The target was a DUF1905 domain-containing protein from the Parcubacteria group: MKSFEVKGKVWRYQGEGAWHFVYVPKDLSQRIKDATRNKKKVGFHFVKVKATIGKTSWNTTLFPTKDGPYLIAIKADVRHKENIAEGDAVKIDCKLL

The starting design was an 81-residue minibinder: GRVREMYIQLDEDGIGAYLEVDDEIYEVEARNRREAIRALRRLIRRARREGKRDEARAARRLLRRVRRVRRYSIIPFSYYQ

In silico complex, binder last:
């Protein structure tokens, strides 16, 4: 696995920031974990990707969650360029880095 | 102003900390809080040596949050400078 597609609804984290996330589905998240496993690495499993929505690409990180799905954040300048808001359905093309 | 984005996760496998200042990404992955603090202190020292004052200040904010993170927490945070 070198690349994958994430489809999902944009939601806003209700914490201190205005983070906007999309869930990476649990089955896809497991495949990503399996493809990027480093047996000598202890602890956490961040996954670096180049993400693309529409015409805009940016480097970012998939964040693991307790229940299995990764989170992928859509930063403010990407949302502005692609006219993305909370509640929108988006397609994110990701390339493993 | 500059946007600083931070993320912290603590679980049974360890602690992950993430910092983005503009397009620069800094990540720490450690077995526990003490090791994460040590790694962040090294990041702060390096940023200072390289004259990256905004990055050093953002890393200090991240360090303060890593010290206070609860058992299994996700803490995304953004702020302007």
């Amino acid at each position: 696995m070198k690349s994958f597609e994430v489809k999902g609804k944009v939601w806003r984290y209700q914490g201190e920031g205005a983070w906007h996330f999309v869930y990476v589905p649990k089955d896809l998240s497991q495949r990503i974990k399996d493809a990027t496993r480093n047996k000598k690495k202890v602890g956490f499993h961040f996954v670096k990707v180049k993400a693309t929505i529409g015409k805009t690409s940016w480097n970012t990180t998939l964040f693991p969650t307790k229940d299995g799905p990764y989170l992928i954040a859509i930063k403010a300048d990407v949302r502005h360029k692609e006219n993305i808001a909370e509640g929108d359905a988006v397609k994110i093309d990701c390339k493993l880095l | 102003g500059r946007v600083r984005e931070m993320y912290i996760q603590l679980d049974e496998d360890g602690i992950g900390a993430y910092l983005e200042v503009d397009d620069e990404i800094y990540e720490v992955e450690a077995r526990n809080r003490r090791e994460a603090i040590r790694a962040l202190r090294r990041l702060i020292r390096r940023a200072r040596r390289e004259g990256k004052r905004d990055e050093a200040r953002a890393a200090r904010r991240l360090l303060r949050r890593v010290r206070r993170v609860r058992r299994y927490s996700i803490i995304p945070f953004s702020y302007y400078q």

The site on the target combined exposed aromatic residues (Y13, W19, F44, F46 and F63) with polar and charged ones, including E16, K48, T61, K66 and K75. The binder met it mainly through four strands. All structures and binding outcomes were computed rather than measured. Substitutions were made in the working design, meaning the best binder so far.

## Round 1

Y7→F and Y18→S changed two tyrosines, the first resting on target W19 and F63, the second on target T61 and F63. Once both were introduced, the binder was predicted to bind more loosely. No reliable pose emerged, although serine probably left target F63 less covered. The pair was dropped.

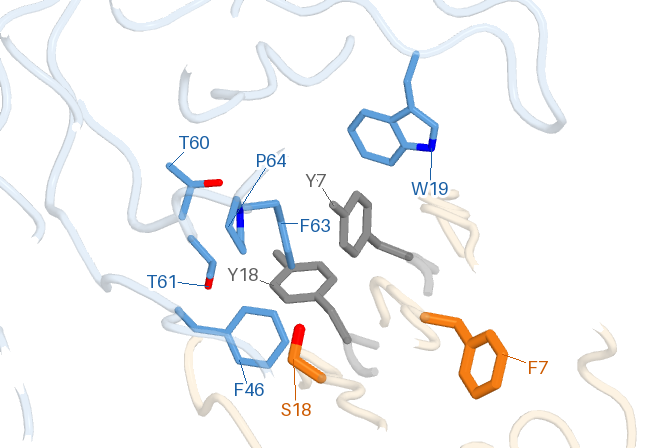
Y7→F and Y18→S near target W19, T61 and F63, with old side chains gray, new ones orange and target residues blue. Each close-up shows one of several predicted models, with close polar atoms joined by dashes; the text goes by what most predictions agree on, which may be fewer bonds.

## Round 2

M6→F replaced a residue that grazed target W19. E27→R replaced a glutamate that lay against target F46, formed a salt bridge with K48 and hydrogen-bonded to T61. For this pair, predicted binding was lower, and neither was kept. The placement was uncertain, but arginine may have repelled target K48.

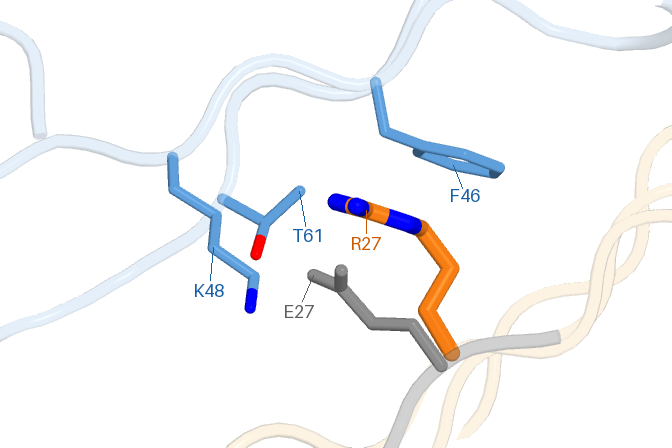
E27→R beside target F46, K48 and T61.

## Round 3

G16→D added a charge where the binder skimmed target F44 and F46, and E27→W removed the salt bridge to target K48. The variant was expected to associate less readily than the working design and was discarded. Without a dependable pose, crowding by either larger side chain remained only a possibility.

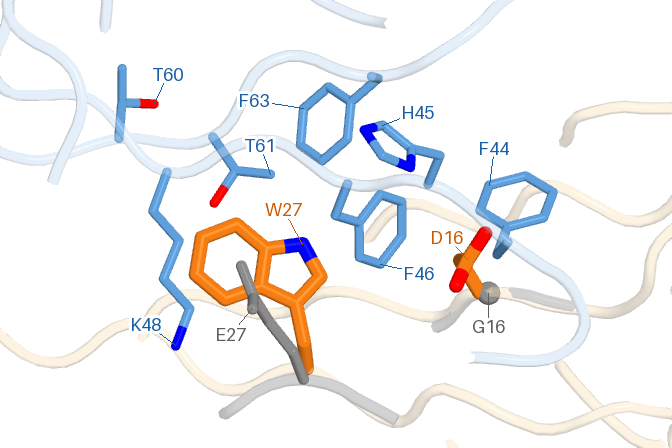
G16→D and E27→W overlaid on the earlier pose, near target F44, F46 and K48.

## Round 4

A17→Y and V28→A altered two strand residues in marginal contact with target F46. With these substitutions, the binder ranked below the working design in predicted binding and was set aside. It could not be placed reliably, and the earlier contacts did not explain the loss.

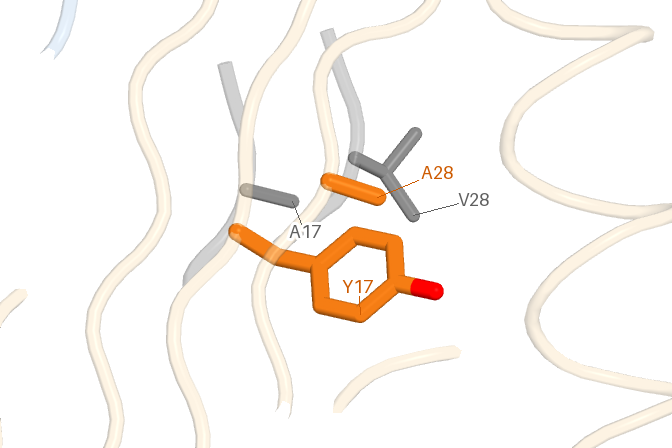
A17→Y and V28→A, with no target residue close enough to draw.

## Round 5

P76→W replaced a proline nestled against target Y13, W19 and F21, while S78→F replaced a serine that brushed target G17, A18 and W19. Once altered, the binder held the target more loosely in the model, and the pair was dropped. The pose was unresolved, but two large rings may not have fitted against this target loop.

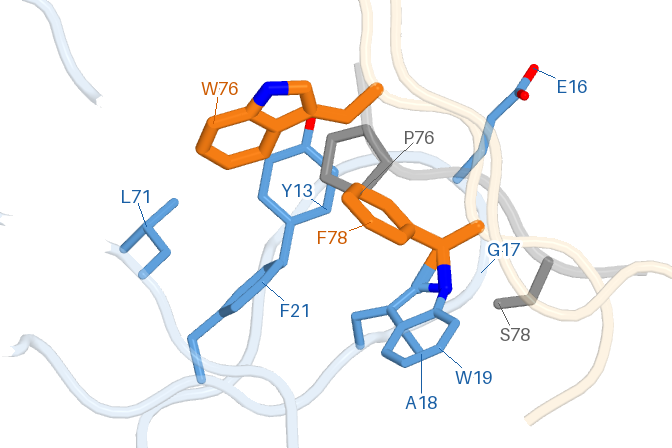
P76→W and S78→F near target Y13, G17, W19 and F21.

## Round 6

E29→M removed a glutamate that touched target F44 and F46 and formed a salt bridge with K41. Y72→W enlarged a residue lying against target K66. For this variant, computed binding was lower, so the working design stood. The lost charge may have contributed, though no trustworthy pose was available.

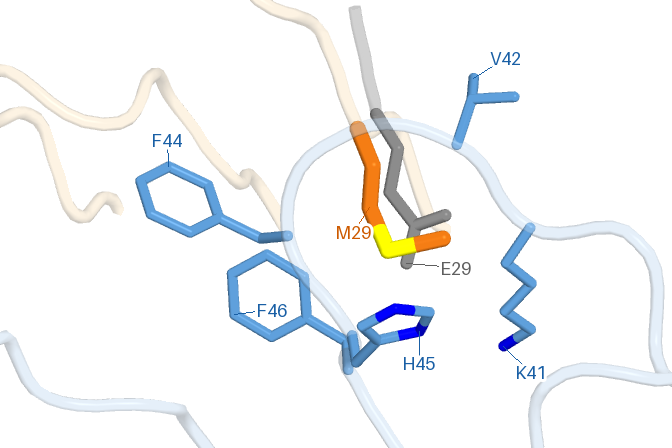
E29→M near target K41, F44, H45 and F46.

## Round 7

I15→A and A17→W changed residues with only glancing contacts, to target F44 and F46 respectively. The variant was predicted to associate less readily and was not kept. Its position on the target was unclear, and the substitutions may have disturbed the binder's own packing.

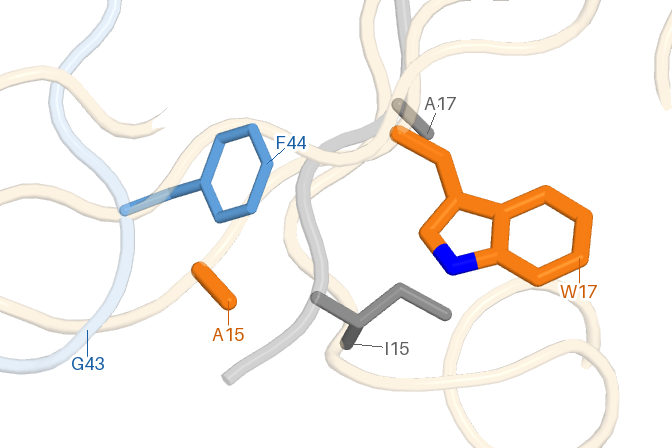
I15→A and A17→W overlaid on the earlier pose, near target G43 and F44.

## Round 8

A17→R and Y72→K put positive charges at positions that had grazed target F46 and rested on target K66, respectively. With both, the binder was predicted to rank below the working design, which was retained. Repulsion from target K66 was plausible, but the complex was too uncertain to show it.

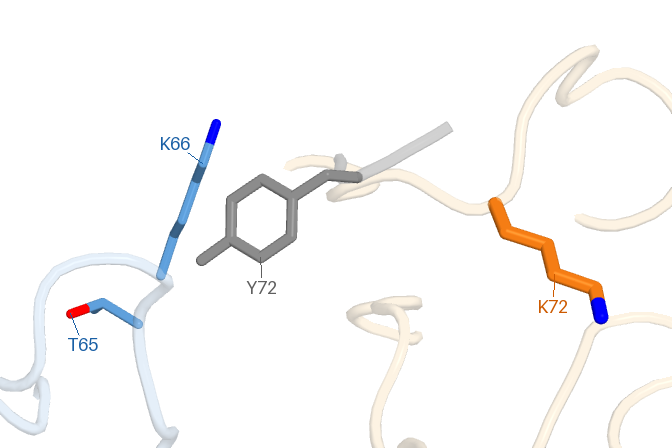
Y72→K overlaid on the earlier pose, beside target T65 and K66.

## Round 9

Y18→W enlarged the ring on target T61 and F63. F77→A trimmed a residue that leaned on target E16 and made a backbone hydrogen bond to W19. Once these were made, modelled binding was looser, and both were dropped. No clear pose resulted, so either added bulk or lost packing could have been responsible.

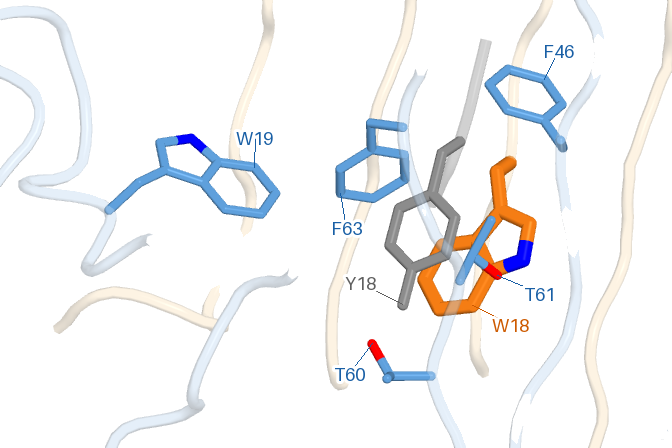
Y18→W near target W19, F46, T61 and F63.

## Round 10

Y7→F removed the hydroxyl from the ring on target W19 and F63, and Y72→P replaced the ring on target K66. For this pair, expected binding was lower, and the starting design remained in place. The geometry was uncertain, but proline, which lacks a backbone NH, may have disrupted the binder's fourth strand.

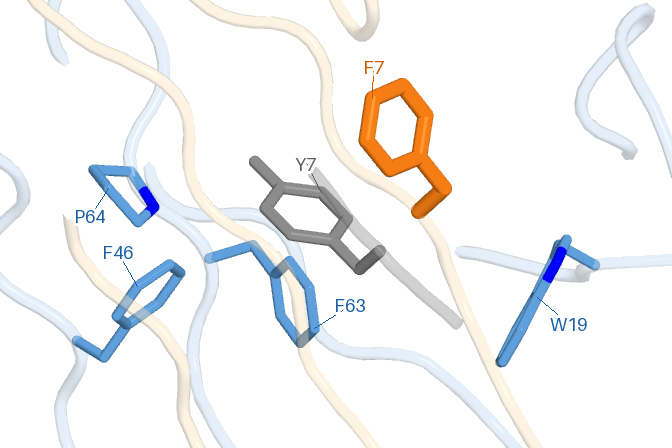
Y7→F near target W19, F46, F63 and P64.

## Round 11

M6→A shortened a residue at the fringe of target W19, and Y7→L replaced the ring on target W19 and F63. The variant was predicted to associate far more readily and became the working design. Binder L7 kept both contacts, A6 stayed peripheral, and Y18 now also reached target W19. A compact aliphatic side chain may have fitted better between the target's rings, although the two substitutions were not tested separately.

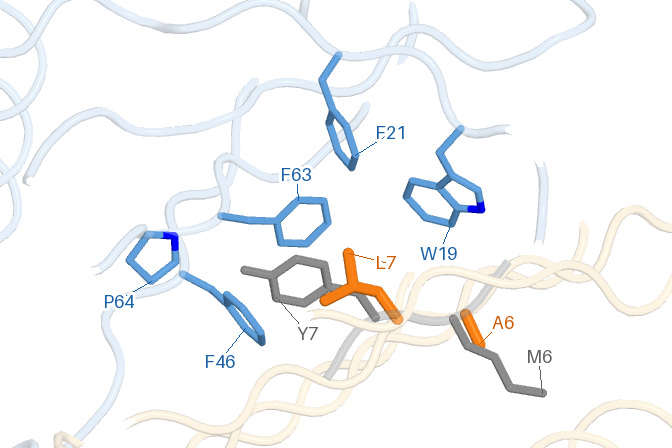
M6→A and Y7→L near target W19, F21 and F63.

## Round 12

L10→K changed a residue with no stable target contact. E27→L replaced the glutamate on target F46, K48 and T61, giving up its salt bridge and hydrogen bond. With these substitutions, the binder ranked above the working design in predicted binding, and both were carried forward.

Binder L27 lay against the same three residues, while K10 made no lasting contact. Binder Q9 gained target F63 and binder E29 gained target H45, though binder D23 now sat near the like-charged target D77. Leucine probably suited the ring of target F46 and the hydrocarbon stem of K48, without the bulk of arginine or tryptophan, but a contribution from L10→K could not be excluded.

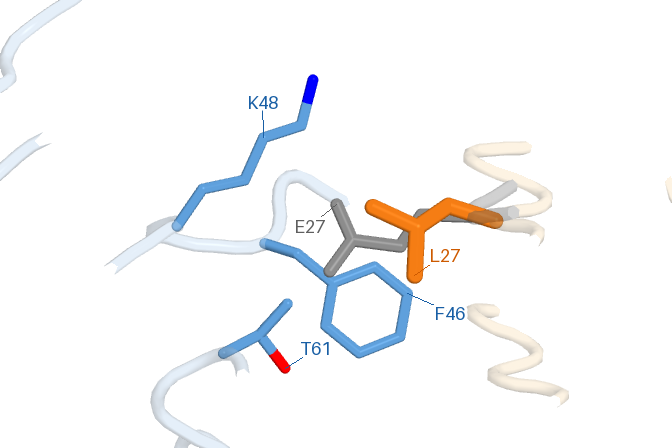
E27→L beside target F46, K48 and T61.

## Round 13

E5→Y replaced a glutamate lying on target W19, and Y18→S removed the ring spanning target W19, T61 and F63. Once both were in place, the binder was predicted to bind far more loosely, and the variant was discarded.

Binder Y5 only grazed target W19. Binder S18 hydrogen-bonded to target T61 and still touched F63, but no longer W19. New hydrogen bonds formed to target K48, N59 and T60, yet binder Q9 lost target F63, binder D13 lost a backbone hydrogen bond to target F44, and binder E20 lost its salt bridge to target K75. Removing the ring may have let the binder's sheet shift.

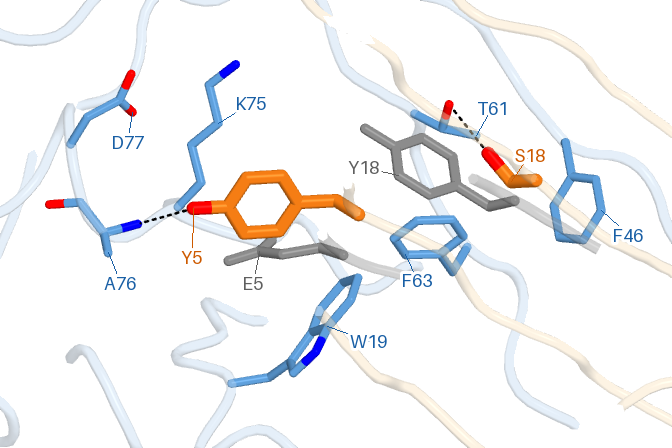
E5→Y and Y18→S near target W19, T61, F63 and K75.

## Round 14

A6→N changed a residue that skimmed target W19, and Y80→G changed a loop residue with no persistent target contact. For this pair, computed binding was much lower, and neither was kept. No credible pose was obtained, and the earlier contacts offered no explanation.

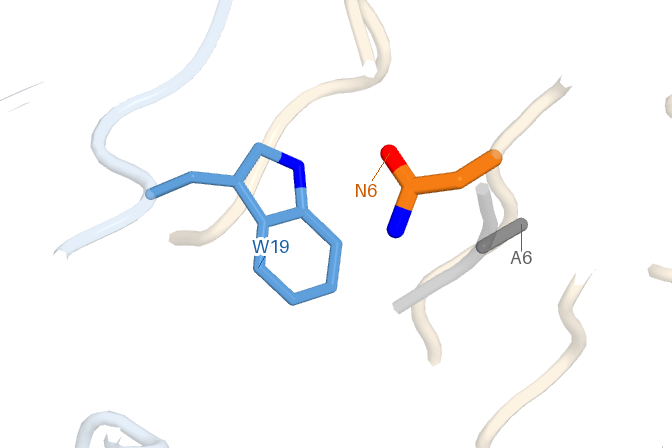
A6→N beside target W19.

## Round 15

E29→M replaced a glutamate that now lay along target F44, H45 and F46, hydrogen-bonding to H45 and the F46 backbone. F77→M replaced the ring on target E16. The variant was expected to associate far less readily and was dropped. Its pose was undetermined, but methionine's inability to replace those hydrogen bonds may have contributed.

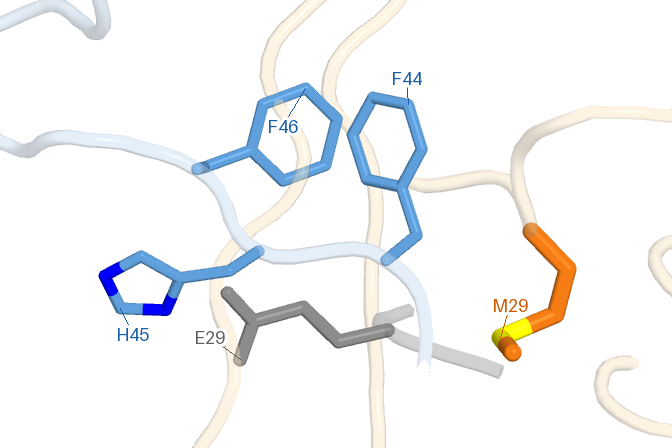
E29→M overlaid on the earlier pose, near target F44, H45 and F46.

## Round 16

E5→Y replaced the glutamate on target W19, and S78→T added a methyl group where the binder brushed target G17, A18 and W19. With this pair, the binder was predicted to rank above the working design, and both were kept.

Binder Y5 rested on target W19 and K75 and hydrogen-bonded to the A76 backbone. Binder T78 sat against target G17 and hydrogen-bonded to its backbone, while binder Y72 gained target T65. Both substitutions plausibly helped secure the edge of the site, which suggested that Y18→S had driven the loss in round 13.

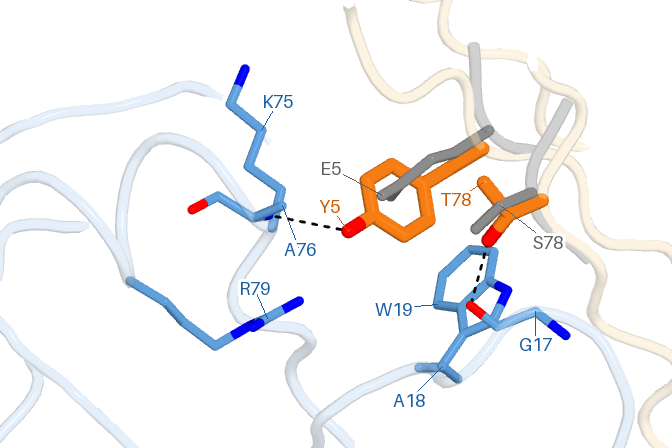
E5→Y and S78→T near target G17, W19, K75 and A76.

## Final design and target preferences

The best design carried E5→Y, M6→A, Y7→L, L10→K, E27→L and S78→T. It had a confidently modelled interface and was predicted to bind far better than the start.

Final sequence: GRVRYALIQKDEDGIGAYLEVDDEIYLVEARNRREAIRALRRLIRRARREGKRDEARAARRLLRRVRRVRRYSIIPFTYYQ

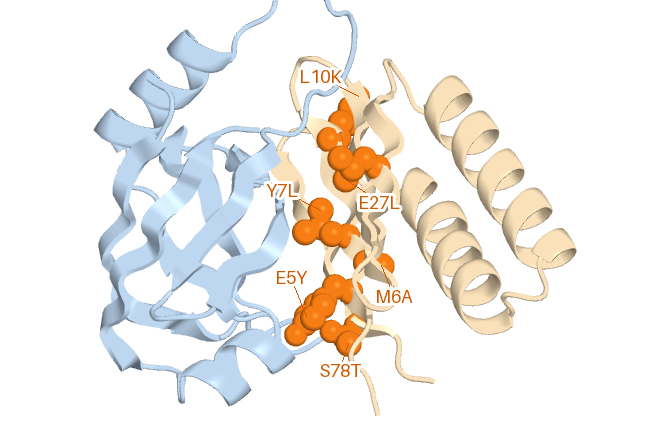
The final complex, with the target pale blue, the binder pale orange and side chains that differ from the start as orange spheres.

The predictions favored a hydrophobic center of moderate bulk: binder L7 against target W19 and F63, binder Y18 over target F46, T61 and F63, and binder L27 against target F46, K48 and T61. Around it, they favored side chains able both to pack and to hydrogen-bond to the target backbone, as binder Y5, Q9, E29 and T78 did. Binder P76 and F77 stayed against the loop bearing target W19. Charges remained complementary where binder E20 and D23 met target K75 and binder R61 and R65 met target E16.

The predictions disfavored variants with large residues at binder position 17, tryptophan at 18, 27 or 76, serine at 18, methionine at 29, or positive charges facing target K48 or K66. Variants that replaced binder Y72 or F77 also fared worse. Because every round paired two substitutions, each of these single-position preferences remained an inference.